# Editing a minibinder against nucleoid-associated protein PP_4268

The starting design was a 63-residue helical minibinder, rich in arginine, with no reliably modelled position on its target, the nucleoid-associated protein PP_4268. All structures and binding outcomes described here were computed, not measured.

Target sequence: MMKGGMAGLMKQAQQMQEKMQKMQEELANAEVTGQSGGGLVSVVMTGRHDVKRVSIDQSLMSTDEDDKEVLEDLIAAALNDAVRKVEQSSQEKMGGMTAGMQLPPGFKMPF

Starting binder sequence: LAKIIRALIERAKGRSREIVRMLRLLERAEEEAARSGKGRSPEFRREYRRMLREVLRIFAAEQ

Folding the sequences together gives this model.
Amino acid sequence: MMKGGMAGLMKQAQQMQEKMQKMQEELANAEVTGQSGGGLVSVVMTGRHDVKRVSIDQSLMSTDEDDKEVLEDLIAAALNDAVRKVEQSSQEKMGGMTAGMQLPPGFKMPF
Amino acid sequence: LAKIIRALIERAKGRSREIVRMLRLLERAEEEAARSGKGRSPEFRREYRRMLREVLRIFAAEQ
């Protein structure tokens, strides 16, 4: 009947698989910056969750035990912020790709 | 402790008045605990740290 029949659906599925693999590679290397304390601690993290850099403001350098606990909490908060941003970025990019595709009924993305 | 809390307040100024208020409440709580002699108790420190962690989480979410 038309090129959009079964052969067309299989071609679209193959193209979507290739696009998804390429997108996964791009997401894995993409960097986000998580922050805490208004930027007193920042973390650069990739989509595969590699931590590339930790930056700690000089004002946080202290040998006081109570200050150490606050720094630990700030680092954890910055890491969690980075994780949220990685996840949000992945969902936005994958959502945009699937929103432009014609998917067979019942088909779900593998991620 | 007072130095880091003041640095946090400075970073929150211009970004979130609610975070500034929460941080100032924690500062006052620490000062009162010091005046009453309870500032070094394990119970006060655990609760103070728990509250501070929650403030830091909220601050990060607002960025």

Each round edited the baseline, meaning the best design up to that point, and was compared with it. Edits always refer to the binder, and target residues are identified as such.

## Helix 1, its adjoining loop and helix 3

In round 1, upon I4T in helix 1, the complex was predicted to form about as readily. The edit replaced a hydrophobic side chain with a smaller polar one, but neither version settled into a dependable pose, and it was not kept.

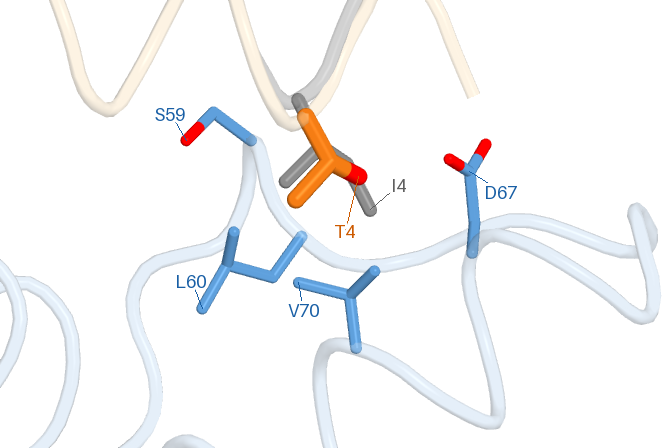
I4T near target S59, L60, D67 and V70, with the old side chain in gray, the new one in orange and target residues in blue. In every panel, a dashed line is a polar contact in that particular model; the text follows the consensus of the predictions, so the two can differ.

In round 2, the R11Y/R45N variant's modelled engagement with the target faded. It removed a positive charge from each of helices 1 and 3. With the pose still uncertain, the loss could not be traced to a contact or to either edit.

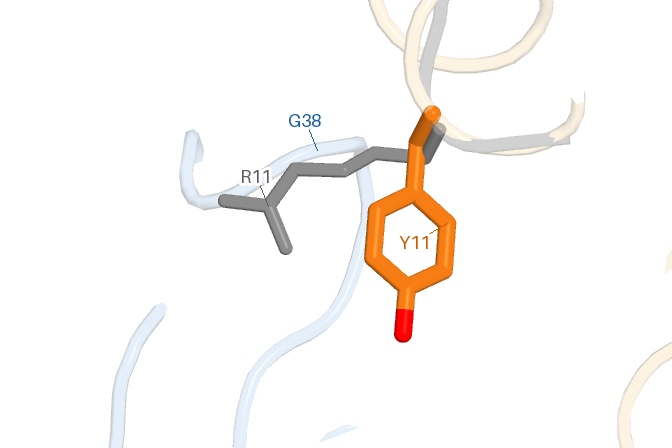
R11Y near target G38, with the old binder laid onto the new pose.

In round 3, R15K left predicted affinity about level. This swap in the loop after helix 1 preserved the positive charge, left the placement unresolved and was not adopted.

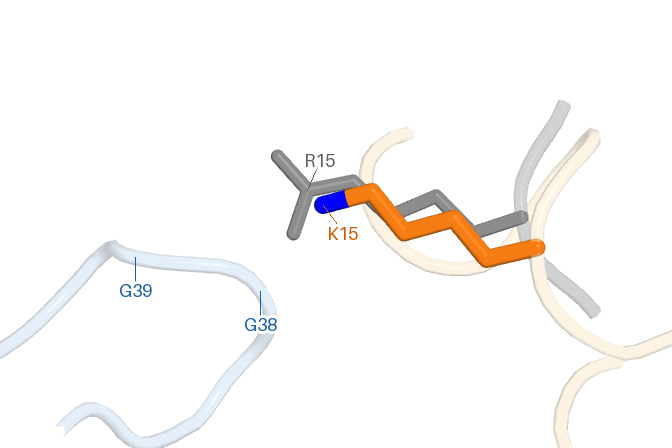
R15K near target G38 and G39.

In round 4, the R45G variant's computed affinity sank below the baseline. Glycine removes the charged side chain and tends to destabilize helices. Either effect could have mattered in helix 3, but there was no reliable pose to check.

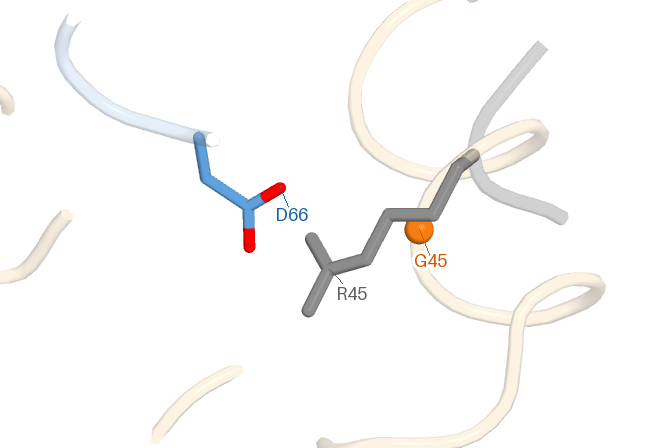
R45G near target D66.

In round 5, I4T/R40K/L56I/A60V was predicted to be a far stronger binder, and it became the baseline. A well-defined pose emerged. In helix 1, T4 hydrogen-bonded to target D67 and rested against target V70. In helix 3, I56 met the hydrophobic target L74, while V60 lay against target S36 and D81. The binder's loop residue K40 made no lasting contact.

Small branched side chains plausibly fitted these surfaces well. No single edit could be credited, however, and I4T alone had made little difference in round 1.

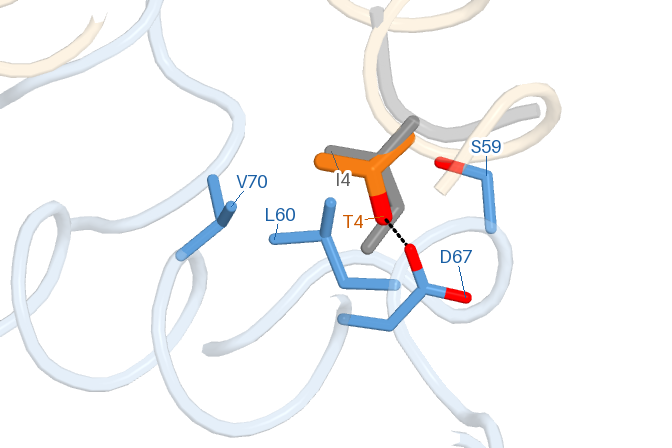
I4T near target S59, L60, D67 and V70.

In round 6, upon K3Y/R49H/I56Y/F59S, the complex was predicted to form far less readily, and the pose became uncertain again. In the baseline, K3 had touched target S59 and hydrogen-bonded to the backbone of target M61. R49 had formed salt bridges with target E69 and D73, I56 had contacted target L74, and F59 had covered target G37 and G38.

Histidine is mostly uncharged at neutral pH, tyrosine is bulkier than isoleucine, and serine cannot cover exposed backbone as a phenyl ring does. Any of the edits could have contributed.

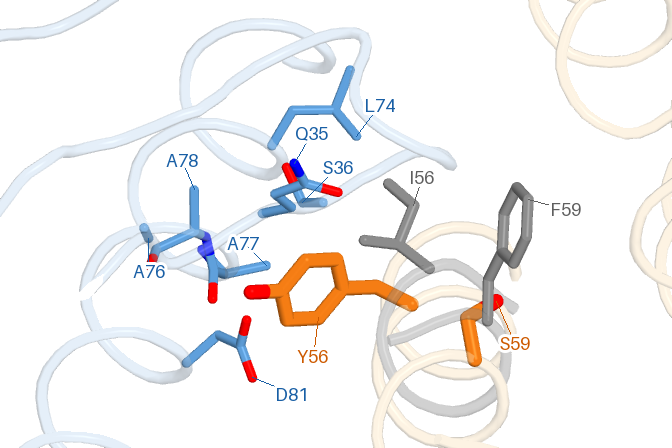
I56Y/F59S near target Q35, S36, L74, A77 and D81, with the variant laid onto the earlier design's pose.

## The helix faces and their periphery

In round 7, the K38R variant's modelled engagement intensified, and the edit was carried forward. This binder position, in the loop before helix 3, had no persistent contact with the target as either lysine or arginine, so the contacts did not explain the gain.

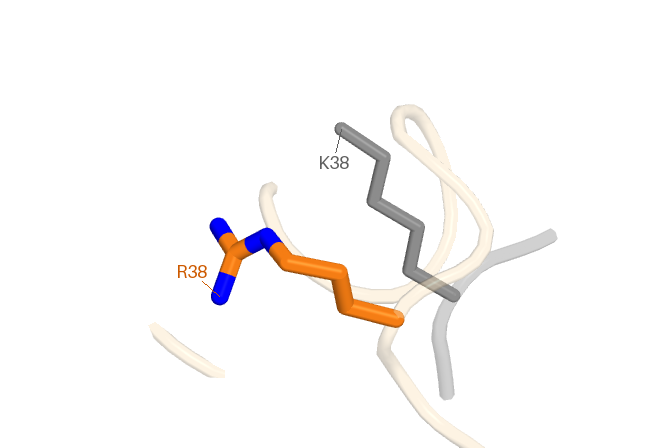
K38R, with no target residue close enough to be drawn.

In round 8, T4I gave parity in predicted affinity. Isoleucine gave up threonine's hydrogen bond to target D67 and instead nestled against target L60, D67 and V70. The binder's L1 also lost its backbone hydrogen bond to target D64. Added nonpolar contact may have offset the lost polar bonds, and T4 stayed in the baseline.

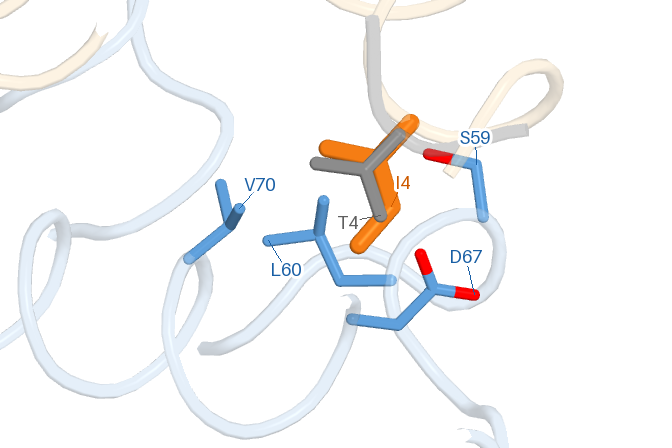
T4I near target S59, L60, D67 and V70.

In round 9, the E32R variant's computed affinity fell below the baseline. Neither residue at this helix 2 position kept in touch with the target, leaving the decline unexplained. Added positive charge was thus not automatically helpful, despite the acidic binding site.

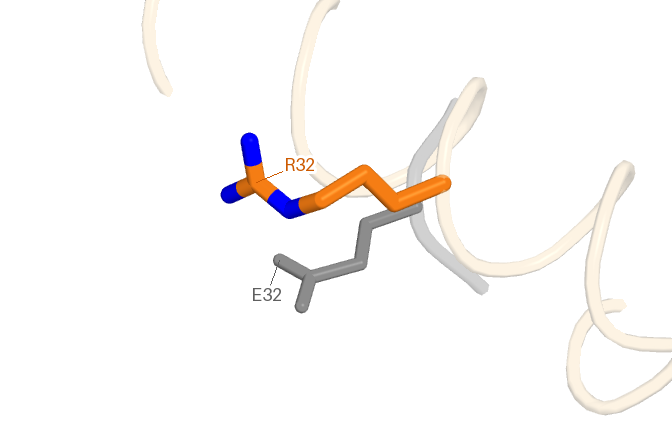
E32R, with no target residue near enough to be shown.

In round 10, R53K in helix 3 was predicted to bind much like the baseline, and it was not retained. Lysine still lay against target D73 but lacked arginine's salt bridge to it. Meanwhile, the binder's Q63 exchanged a hydrogen bond to the backbone of target G38 for one to target D81. The salt bridge itself appeared dispensable, at least while a positive charge remained nearby.

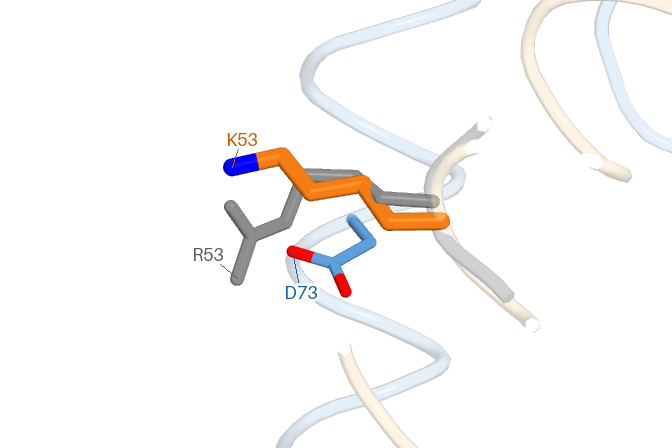
R53K beside target D73.

In round 11, upon L1D/L8A/R11K/Q63R, the complex was expected to form much less readily, and no dependable pose remained. L1 had rested on target D66, with backbone hydrogen bonds to target D64 and D67. L8 had packed against target G37 and L40. R11 had touched target L40, paired with target D57 and hydrogen-bonded to the backbone of target G38. Q63 had bonded to the backbone of target Q35 and G38.

An aspartate among acidic residues and an alanine too short to replace leucine were plausible liabilities, but their effects could not be separated from those of the other edits.

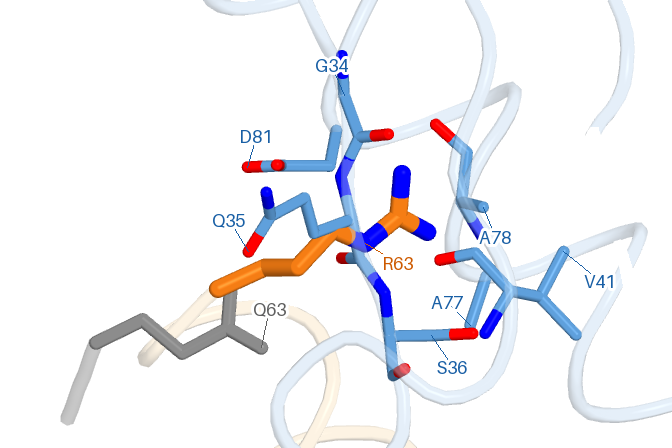
Q63R near target Q35, S36, A77 and D81, with the variant laid onto the earlier design's pose.

In round 12, the R53Y variant's modelled engagement weakened. Tyrosine kept the contact with target D73 but made no salt bridge. Lysine had also lacked that bridge without penalty, so the likelier causes were the missing positive charge or the bulk of the ring.

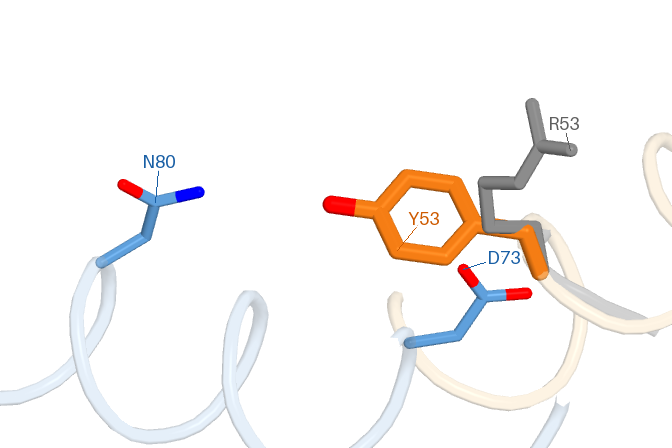
R53Y near target D73 and N80.

In round 13, K3R/E30R brought a gain in predicted affinity and became the baseline. Like lysine, R3 touched target S59 and hydrogen-bonded to the backbone of target M61, but it also bonded to the backbone of target Q58 and S59. Arginine's broad guanidinium group is well suited to reaching several carbonyl oxygens.

Elsewhere, the binder's R49 gained a salt bridge with target E72. Position 30, in helix 2, had no stable contact before or after. R3 offered the more visible explanation, although neither edit was tested alone.

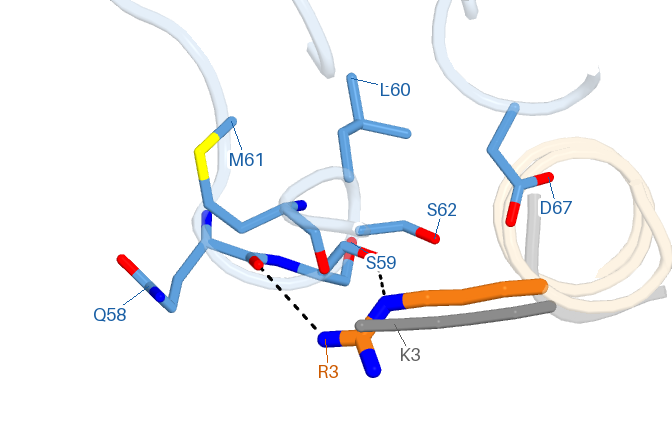
K3R near target Q58, S59, L60, M61, S62 and D67.

In round 14, the Y48M variant's computed affinity rose above the baseline, and the edit was kept. Neither side chain at this helix 3 position steadily touched the target. The binder even lost the R49 salt bridge to target E72 and the L52 contact with target V70. The contacts did not account for the improvement, which might have reflected packing within the binder.

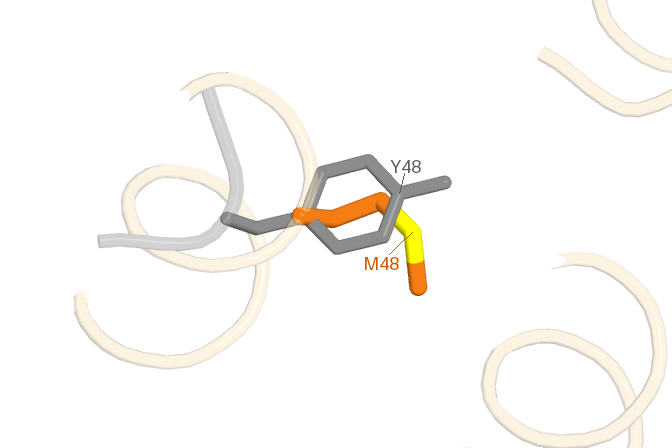
Y48M, with no target residue close enough to be drawn.

## The N-terminus and helix 1

In round 15, T4Y was predicted to be a weaker binder than the baseline. Tyrosine replaced the hydrogen bond to target D67 with one to the backbone of target L60, and it spread across target L60, D67, V70, L71 and L74. However, the binder's L1 lost its hydrogen bond to target D64 and its contact with target D66, while R49 switched a salt bridge from target D73 to D66. Since isoleucine had been tolerated here, the large ring may have shifted the binder out of its preferred position.

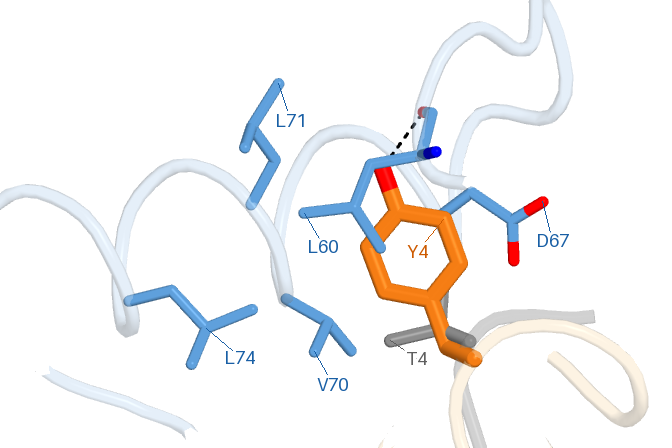
T4Y among target L60, D67, V70, L71 and L74.

In round 16, upon R3E/L8I/R57K/A61I, the complex was predicted to form far less readily. R3 had hydrogen-bonded to the backbone of target S59 and M61, whereas E3 lacked those bonds and placed a negative charge close to target D67. I8 kept leucine's contact with target L40 but not with target G37.

Binder positions 57 and 61, in helix 3, had no steady contacts in either form, and the binder's L52 regained target V70. Repulsion at position 3 was a plausible cause, though it was not isolated.

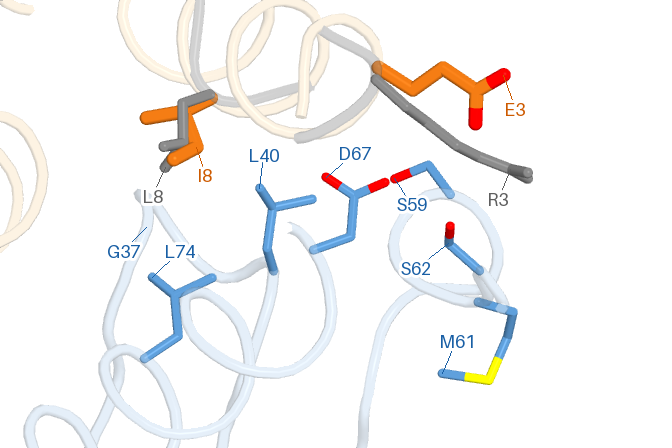
R3E/L8I near target G37, L40, S59, M61 and D67.

In round 17, the L1F/R45L variant's modelled engagement faded. F1 kept the contact with target D66 and the backbone bond to target D67, and it reached target V70, but the bond to target D64 was lost. L45 only grazed target D66, where arginine had formed a salt bridge.

New contacts from R3 to target L60 and S62, and from the T4 backbone to target D67, did not compensate. Together with round 4, this suggested a preference for arginine at position 45, although L1F may have shared the cost.

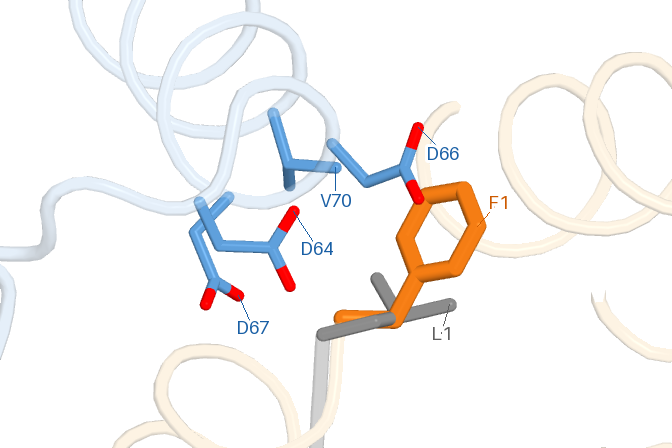
L1F near target D64, D66, D67 and V70.

In round 18, R11E caused a large loss of predicted affinity and left no reliable pose. Arginine had lain against target G38 and L40, hydrogen-bonded to the backbone of target G38 and formed a salt bridge with target D57. Glutamate cannot donate that hydrogen bond and would be expected to repel the aspartate. The variants containing R11Y and R11K had also fared worse, but only this round isolated the position.

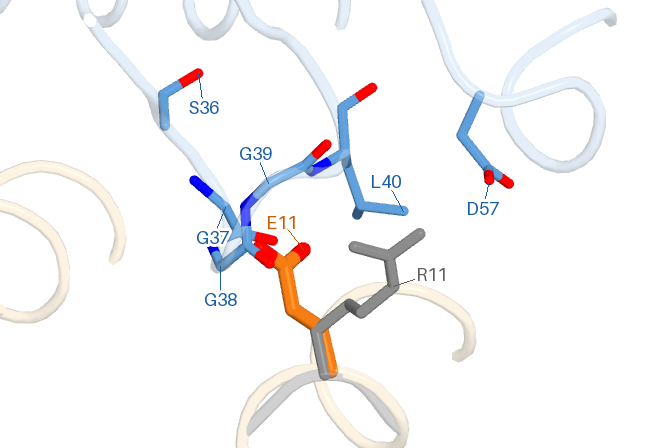
R11E near target G38, L40 and D57, with the variant laid onto the earlier design's pose.

## The assembled interface

The best design was the baseline set in round 14, carrying K3R/I4T/E30R/K38R/R40K/Y48M/L56I/A60V. It was predicted to bind far better than the starting design, through a confidently modelled interface built mainly on helices 1 and 3.

Final binder sequence: LARTIRALIERAKGRSREIVRMLRLLERAREEAARSGRGKSPEFRREMRRMLREVIRIFVAEQ

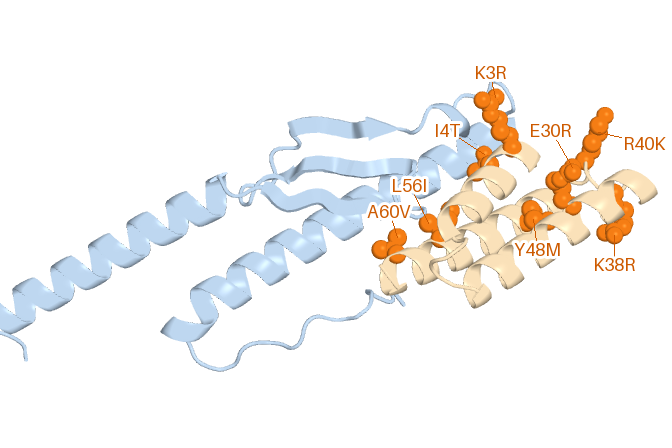
The whole final complex, with the target in pale blue, the binder in pale orange and the side chains that differ from the start as orange spheres.

The predictions favored positive side chains aimed at the target's acidic residues: binder R11 at target D57, R45 at target D66, and R49 at target E69 and D73. Position 53 accepted arginine or lysine beside target D73. Arginine also suited exposed backbone, with R3 bonding to target S59 and M61, and R11 and R15 to target G38. The binder's ends added hydrogen bonds, from the L1 backbone to target D64 and D67 and from Q63 to the backbone of target Q35.

Among these polar contacts, the favored design placed nonpolar side chains: A7 and L8 on target L40, I56 on target L74, F59 over target G37 and G38, and V60 against target S36 and D81. These were never tested singly. Position 4, beside target D67 and V70, did equally well with threonine or isoleucine.

The predictions argued against glutamate at position 11, tyrosine at position 4 or 53, and glycine at position 45. Less directly, they disfavored acidic residues at positions 1 and 3. Extra contacts did not guarantee better predicted binding, and edits away from the interface moved it in both directions, so each needs its own evaluation.